Redesigning a minibinder against an archaeal DUF2258 domain-containing protein

The surface that this 72-residue minibinder covered on its target, a DUF2258 domain-containing protein from Archaea, was mostly helical. It combined a cluster of arginines with a stretch of nonpolar and aromatic side chains, bordered by a loop carrying a lysine. All structures and binding effects described here were computed, and none were measured.

Target sequence: MPTLSTGFIRAAGYARKARRVLFATARNVDSKEVVRASAEFNMKLFERLQEMGVRKEDIVRIRCDFDIVEENGEKKIVWNWDTLDIEVYVKGVGRGETIEKVITYLEDVAVKIEELITSVDQSLEKLKELVHSVRGQIEELKAGRIPTVEESMAEKEVEES

Starting binder: DGDDDDDDEERKKKLIDEATAEADEFSKVSGLPLKEAKKIVAPDFLIAILFAGDDEDDDDDIQLILAWVQSQ

Structure prediction before any mutation:
């Protein structure tokens, strides 16, 4: 059973490290599946690290076992969350910090994140439309069609309105 | 403000350079096209921004990463 281990890293960088390690560890798995599993891991860890009150400057070591299983002829990564181990090393934080202060901080961050997500959702929908258009142009090129560069540039301009 | 200022542009350029370097390296390792690699690494940078700071620049940096994913 393979294990993802970040080693000792700054907490803010966990997602980049985890993705890099997972790709190195799960070499015989399709990249699309590795990306999906990495995203699943990162969302789970974001919640857990926020619940634990982990700050950007804290040092963490994150370890989690995973299985590679075959489903419909394709390999799939399944996280064994019961093995998730998060070590937190708090540097430069004074003694006497209370769980209540940590909870208040996390609630403030969550509110700010929700406000930013709302703002980003509108832009994200425009970006999704653009991605679909670009993907369509790519498929047309693969089928022997050739759209012009000017059309692609016009779509970028509309996004910034 | 609404347009790029010189100090903000330097900070924003550094962020985009880091994201581009990550996407380039990831594209090389994964074999995916650069545009796909950018879409995949962008959430990692968004996570880092949200973790690293709670200052006024977070919203600007998030918008910058979202725009960067669309570029090219």
């Amino acid at each position: 059973m393979p294990t993802l281990s970040t080693g000792f890293i700054r907490a803010a960088g966990y997602a980049r490290k985890a993705r890099r390690v997972l790709f190195a560890t799960a070499r015989n798995v399709d990249s699309k599946e590795v990306v999906r599993a990495s995203a699943e891991f990162n969302m789970k860890l974001f919640e857990r690290l926020q619940e634990m009150g982990v700050r950007k400057e804290d040092i963490v070591r994150i370890r989690c076992d995973f299985d590679i299983v075959e489903e419909n002829g394709e390999k799939k990564i399944v996280w064994n969350w019961d093995t998730l181990d998060i070590e937190v090393y708090v540097k430069g934080v004074g003694r006497g910090e209370t769980i209540e202060k940590v909870i208040t901080y996390l609630e403030d961050v969550a509110v700010k994140i929700e406000e930013l997500i709302t703002s980003v959702d509108q832009s994200l929908e425009k970006l999704k439309e653009l991605v679909h258009s670009v993907r369509g142009q790519i498929e047309e090129l693969k089928a022997g069609r050739i759209p012009t560069v000017e059309e692609s540039m016009a779509e970028k301009e509309v996004e910034e309105s | 403000d609404g347009d790029d200022d010189d100090d903000d542009e330097e900070r924003k350029k550094k962020l985009i350079d880091e994201a581009t370097a990550e996407a380039d390296e990831f594209s090389k390792v994964s074999g995916l096209p650069l545009k796909e690699a950018k879409k995949i690494v962008a959430p990692d940078f968004l996570i880092a921004i949200l973790f690293a700071g709670d200052d006024e620049d977070d919203d600007d940096d998030i918008q910058l990463i979202l725009a960067w994913v669309q570029s090219q």

In the starting model, the binder's first helix faced target Arg16, Arg19, Arg20 and Phe23. Its second helix and the following loop ran from Arg16 and Arg19 across Tyr14 and Phe46 toward Lys56. Each design was built on and compared with the parent, meaning the best design up to that point. All swaps were in the binder.

Design 1. What happened to predicted binding with Glu22Gln/Leu32Val/Asp59Tyr/Gln63Met was that it went down. Binder Glu22, in the first helix, had formed salt bridges with target Arg16, Arg19 and Arg20, while the other three positions had no consistent contact. The variant could not be placed reliably on the target. Glutamine keeps glutamate's length without its charge, making that swap the likeliest cause, though it was not isolated. The starting binder remained the parent.

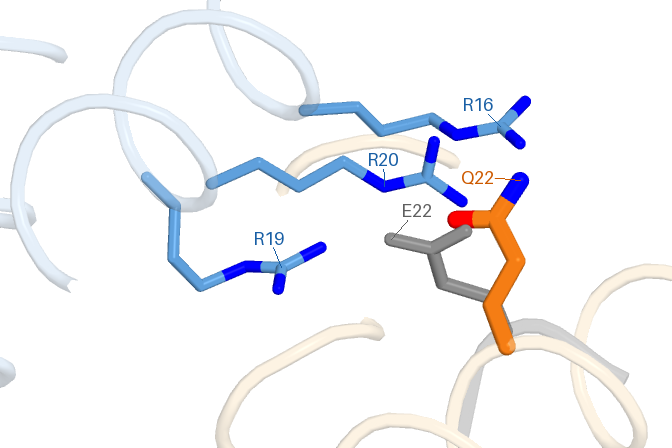
Glu22Gln overlaid on the parent's pose near target Arg16, Arg19 and Arg20, with the old side chain gray, the new one orange and target residues blue. Each close-up shows one of several predicted models, with close polar atoms joined by dashes; a bond that most other predictions lack is treated as absent in the text.

Design 2. All told, the Phe51Leu variant was predicted to bind the target far more strongly. In the loop after the second helix, Phe51 had touched target Ala11, Ala12, Tyr14, Phe46, Leu49, Val54, Arg55 and Lys56. Leucine kept just Ala11, Phe46, Leu49 and Lys56, but its neighbors gained contacts: backbone hydrogen bonds from binder Ile49 to target Lys56 and from binder Ala52 to target Gln50, plus a salt bridge from binder Asp58 to Lys56. The smaller, more flexible side chain probably let the loop settle against the target. This became the parent.

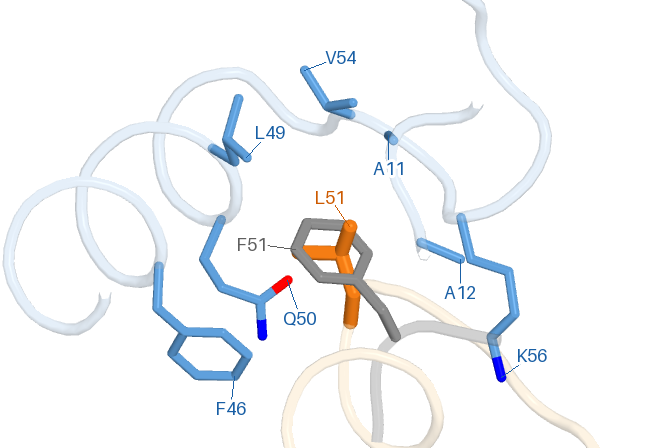
Phe51Leu with target Ala11, Ala12, Phe46, Leu49, Gln50, Val54 and Lys56.

Design 3. Model output for Glu22Asp: severely impaired binding to the target. Glu22 had rested against target Arg16 and paired with Arg19 and Arg20, whereas the variant had no dependable bound position. Aspartate retains the charge but is one methylene shorter, which suggests that reach mattered too. Its weaker preference for helices may also have contributed. The swap was dropped.

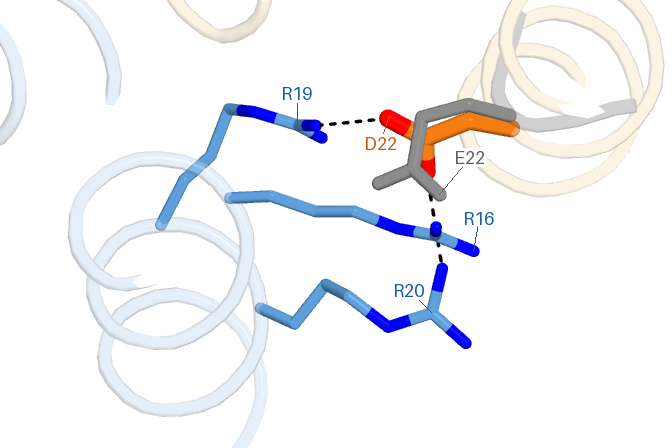
Glu22Asp beside target Arg16, Arg19 and Arg20.

Design 4. With Ile47Leu/Ala48Gly, predicted binding went up. Both positions lay in the second helix. Leu47 kept isoleucine's contacts with target Tyr14, Ala15 and Phe46 and also reached Asn42 and Met43. Ala48 had sat against target Ala12, while glycine only grazed Ala12 and Lys56. Leucine branches farther from the backbone and may have filled the site better, or losing the alanine methyl may have allowed a closer approach. Neither was tried alone, and both went into the new parent.

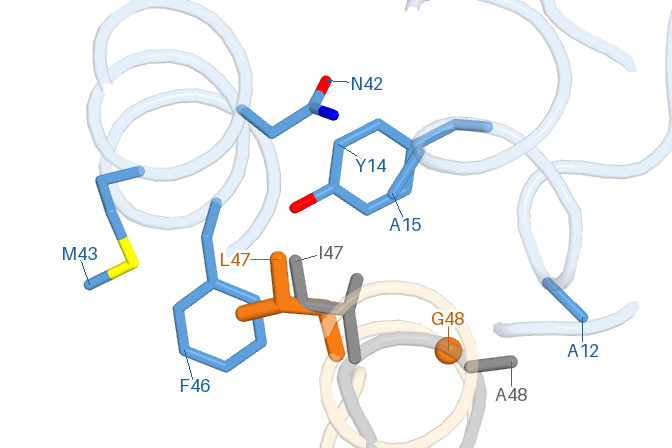
Ile47Leu/Ala48Gly with target Ala12, Tyr14, Ala15, Asn42, Met43 and Phe46.

Design 5. The Phe45Lys variant was expected to bind the target far more weakly. Phe45, in the second helix, had lain against target Arg16, and with lysine the modelled complex became uncertain. An aromatic ring can pair favorably with arginine's flat, positive end. Lysine presumably gave that up while adding a repelling charge. Phenylalanine stayed.

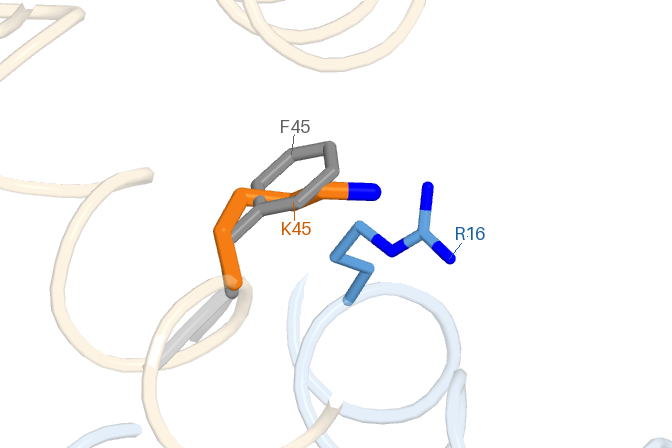
Phe45Lys overlaid on the parent's pose beside target Arg16.

Design 6. The model's output for Glu18Trp was sharply impaired binding. Binder Glu18, in the first helix, had only brushed target Arg16, yet the variant lost any well-defined placement. So light a contact does not readily explain the loss. The acid may have helped attract the arginines, or tryptophan may have been too bulky. The parent was unchanged.

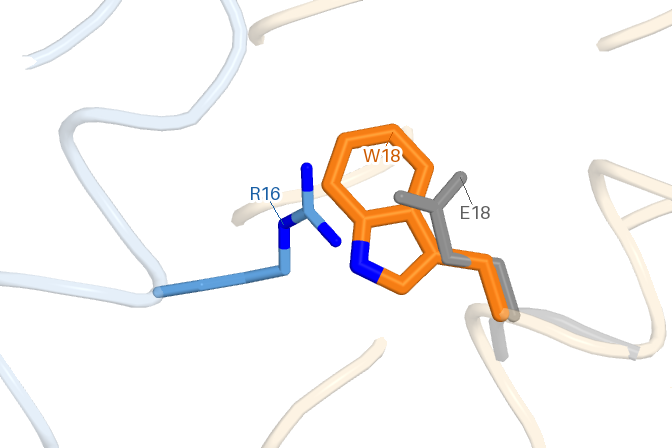
Glu18Trp overlaid on the parent's pose near target Arg16.

Design 7. What Leu50His/Leu51Glu did to predicted binding was lower it steeply. Binder Leu50 had touched target Phe46, and Leu51 had nestled among Ala11, Phe46, Leu49 and Lys56. No trustworthy arrangement emerged for the variant. Polar side chains would be costly to bury against this largely greasy patch, even with a lysine nearby, though the two effects could not be separated. Both leucines stayed.

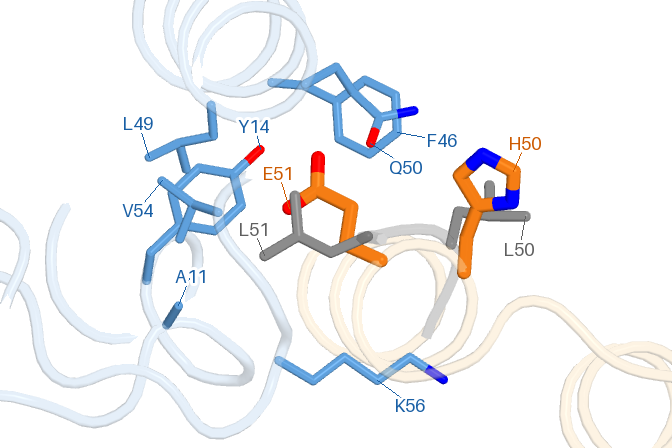
Leu50His/Leu51Glu overlaid on the parent's pose with target Ala11, Tyr14, Phe46, Leu49, Gln50, Val54 and Lys56.

Design 8. Overall, Glu18Arg/Glu22Asp/Leu47Tyr/Leu51Gly gave a variant predicted to bind much more weakly. Its position on the target was unresolved. It put a positive charge near target Arg16, shortened the acid serving Arg19 and Arg20, enlarged the residue beside Tyr14 and Met43, and removed the side chain next to Phe46 and Leu49. Glu22Asp had already been damaging alone, so little could be concluded about the others. None was kept.

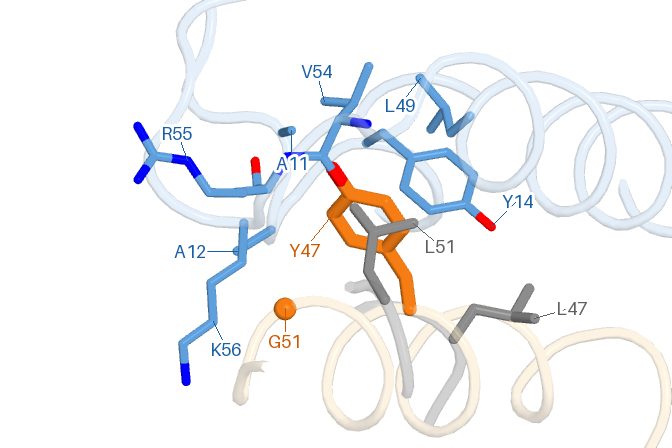
Leu47Tyr and Leu51Gly with target Ala11, Ala12, Tyr14, Leu49, Val54, Arg55 and Lys56.

Design 9. Model output for Leu50Val/Leu51Glu: greatly impaired binding. The parent's leucines had both met target Phe46, and the variant could not be docked with any certainty. Position 50 stayed nonpolar this time, which pointed to the glutamate shared with design 7. However, valine is shorter and less suited to a helix, so it could have hurt as well. The parent stood.

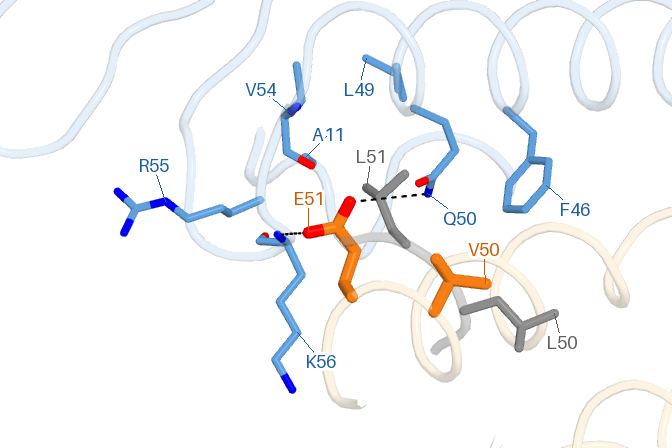
Leu50Val/Leu51Glu with target Ala11, Phe46, Leu49, Gln50, Val54, Arg55 and Lys56.

Design 10. What happened with Phe45Val was that computed binding went down. Valine no longer held the contact that phenylalanine had made with target Arg16. The drop was milder than with lysine, consistent with both swaps losing a useful ring and lysine adding repulsion. Nonpolar character alone was apparently not enough, and Phe45 was retained.

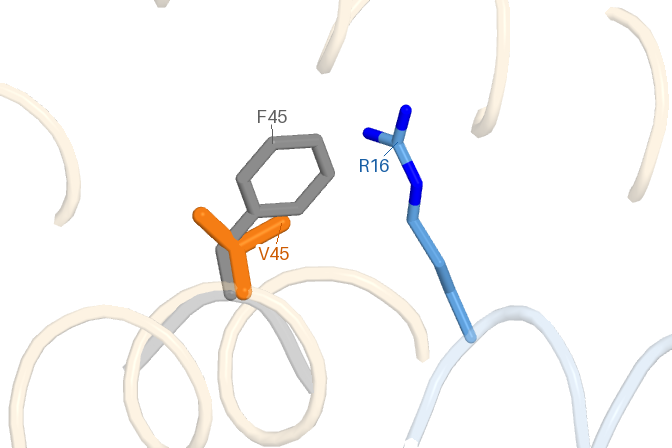
Phe45Val beside target Arg16.

Design 11. All told, the Phe26Leu/Leu47Val/Leu50Phe/Leu51Phe variant bound far more weakly in the prediction. Binder Phe26 had touched target Arg19 and Phe23, while the three leucines had surrounded target Phe46. The variant's binding mode was unclear. Everything remained hydrophobic, so shape was the likely problem, particularly as restoring Phe51 undid the favorable swap of design 2. The set was discarded.

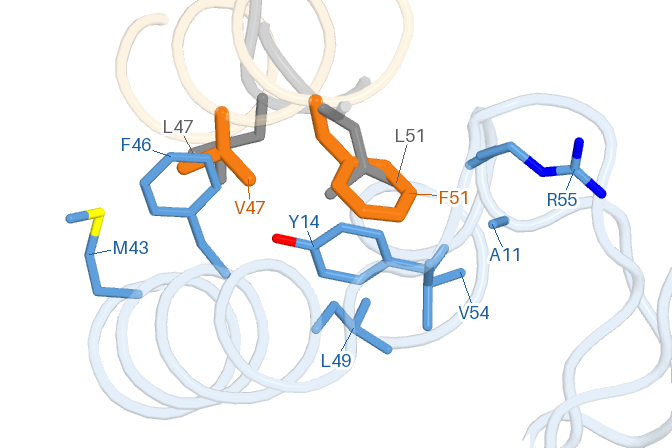
Leu47Val and Leu51Phe with target Ala11, Tyr14, Met43, Phe46, Leu49, Val54 and Arg55.

Design 12. For Gly2Asp/Asp17Ala/Phe26Leu/Ala52Pro, the model gave improved binding. Positions 2 and 17 made no lasting target contact before or after. Leu26 preserved the contacts with target Arg19 and Phe23, so the ring seemed dispensable there. Pro52, which has no backbone NH, lost alanine's hydrogen bond to target Gln50 but kept the backbone-to-backbone bond with Lys56. Binder Asp54 also gained a backbone hydrogen bond to Lys56. Proline may have stiffened the loop in a useful shape, but no single swap could be credited. All four entered the new parent.

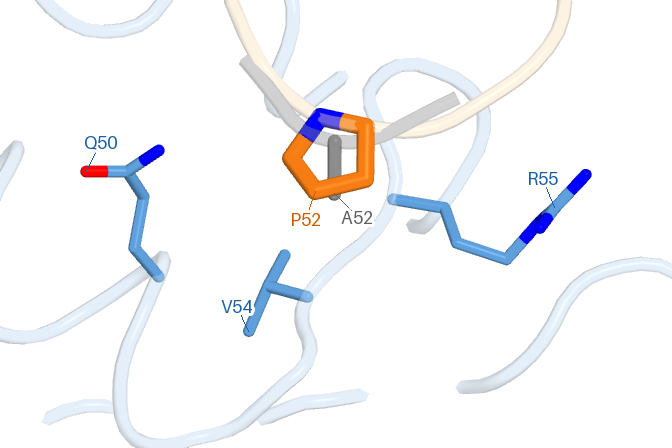
Ala52Pro with target Gln50, Val54 and Arg55.

Design 13. With Asp6Glu, predicted binding essentially stayed put. Neither acid engaged the target from this spot early in the first helix. The difference of one methylene, so costly at position 22, seemed to matter little away from the interface. The parent kept Asp6.

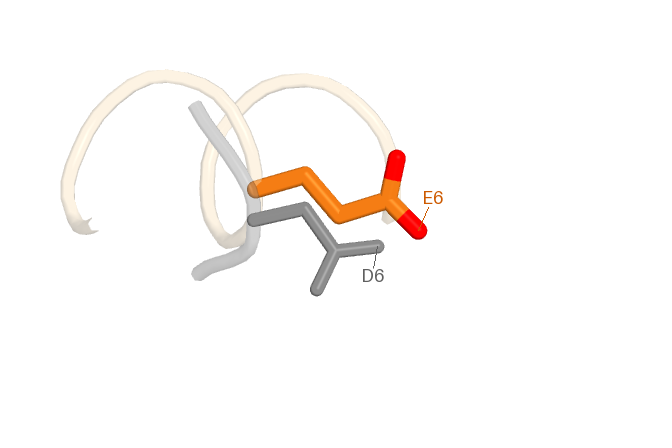
Asp6Glu with the parent overlaid on the variant's pose and no target residue close enough to draw.

Design 14. The Leu26Val/Ser30Phe/Ile40Tyr/Phe45Gln variant was predicted to bind far more weakly. In the parent, Leu26 and Ser30 had both touched target Phe23, Ser30 had a backbone hydrogen bond to target Ser31, Ile40 had met Val35, and Phe45 had covered Arg16. The variant found no convincing fit. Losing the ring at 45 matched earlier setbacks, and the larger residues at 30 and 40 may have added crowding. Nothing was carried forward.

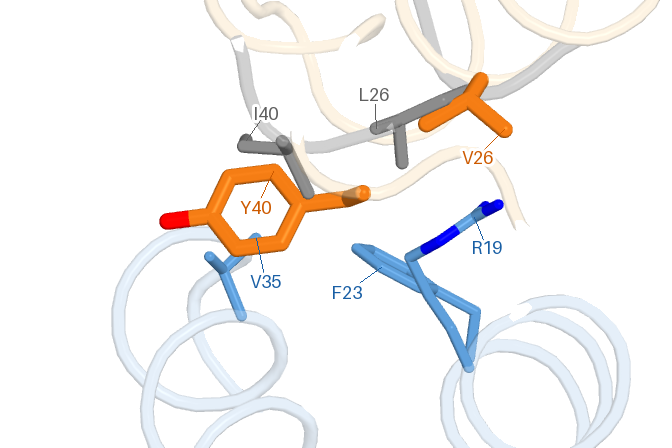
Leu26Val and Ile40Tyr overlaid on the parent's pose with target Arg19, Phe23 and Val35.

Design 15. Model output for Gln63Lys/Val69Ala: practically unaltered binding. Both positions were in the third helix and stayed clear of the target. Binder Glu25 picked up a contact with target Arg20, with no evident benefit. The added positive charge was probably tolerated because it lay away from the arginines. The parent was retained.

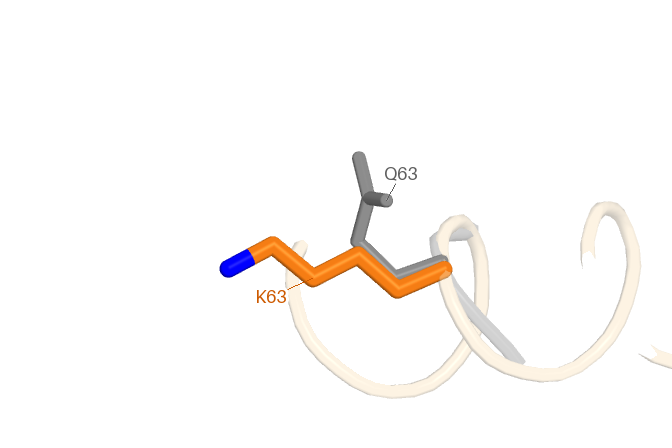
Gln63Lys, with no target residue close enough to draw.

Design 16. What happened to predicted binding with Glu22Val/Ile40Lys/Phe45Val/Ile49Met was that it fell heavily. No reliable complex was obtained. The swaps removed the acid paired with target Arg19 and Arg20, put a charge where isoleucine had touched Val35, and repeated the unfavorable Phe45Val. Ile49 had bonded to target Lys56 through the backbone, which methionine could in principle also do. The first three were therefore likelier causes, and all four were dropped.

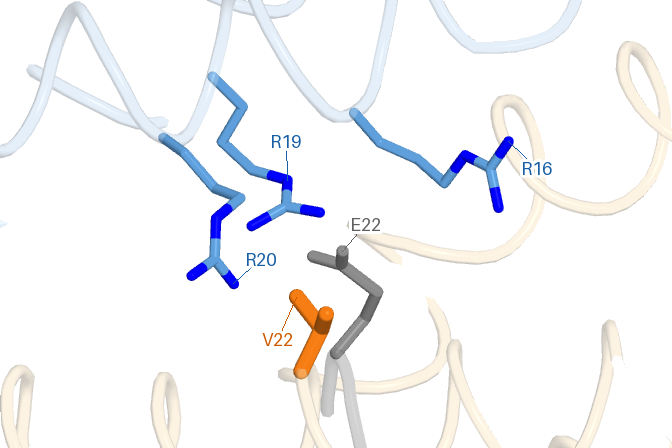
Glu22Val overlaid on the parent's pose with target Arg16, Arg19 and Arg20.

Design 17. Taken together, Glu22Ala/Ile40Pro/Asp44His/Asp54Arg left a variant expected to bind much more weakly. Its placement was again uncertain. Binder Asp44 had lain against target Ala15 and Arg16 and, like Glu22, formed a salt bridge with Arg19, so both acids there were lost. Proline in place of the Val35 contact could have distorted the second helix, and Arg54 brought a positive charge near target Lys56. Any of these might have contributed, and the parent stayed.

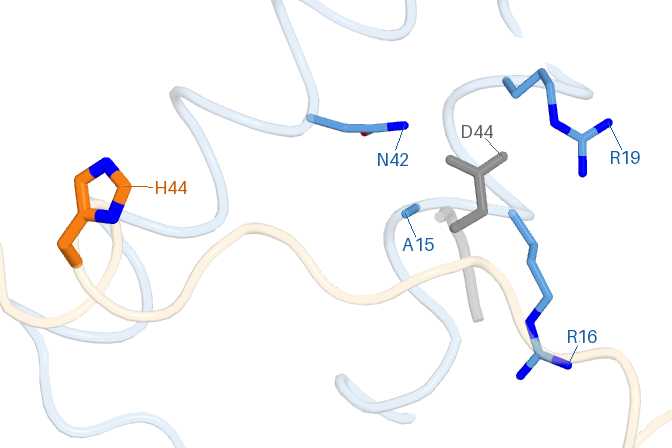
Asp44His overlaid on the parent's pose with target Ala15, Arg16, Arg19 and Asn42.

The best binder overall was design 12, which carried Gly2Asp/Asp17Ala/Phe26Leu/Ile47Leu/Ala48Gly/Phe51Leu/Ala52Pro relative to the start. It was predicted to bind far better than the starting binder, and its interface was modelled with confidence.

Final binder: DDDDDDDDEERKKKLIAEATAEADELSKVSGLPLKEAKKIVAPDFLLGILLPGDDEDDDDDIQLILAWVQSQ

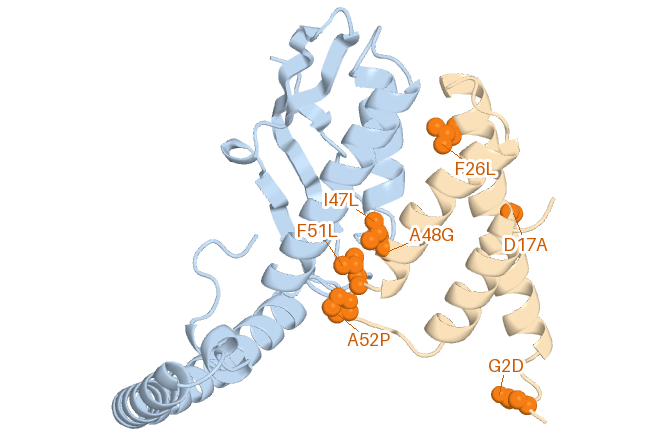
The whole final complex, with the target pale blue, the binder pale orange and side chains that differ from the start shown as orange spheres.

At target Arg16, Arg19 and Arg20, the predictions favored acids and an aromatic ring. Binder Glu22 bridged to Arg19 and Arg20, Asp44 to Arg19, and Glu18 to Arg16 in the final model, while Phe45 lay against Arg16. Single swaps supported glutamate at 18 and 22 and phenylalanine at 45, whereas the case for Asp44 rested mainly on its contacts.

Around target Tyr14, Phe46 and Leu49, they favored leucines at binder positions 47, 50 and 51, with the clearest evidence at 51. Binder Leu26, Val29 and Ser30 against target Phe23, and Ile40 against Val35, extended the interface with small or medium side chains. Target Lys56 was held by backbone hydrogen bonds involving binder Ile49, Pro52 and Asp54 and by a salt bridge from Asp58, so loop shape probably counted as much as side-chain identity.

The changes to avoid, going by the predictions, were shortening or neutralizing Glu22, placing positive charge beside the arginines, putting tryptophan at 18, removing the ring at 45, and introducing polar or bulkier residues around target Phe46.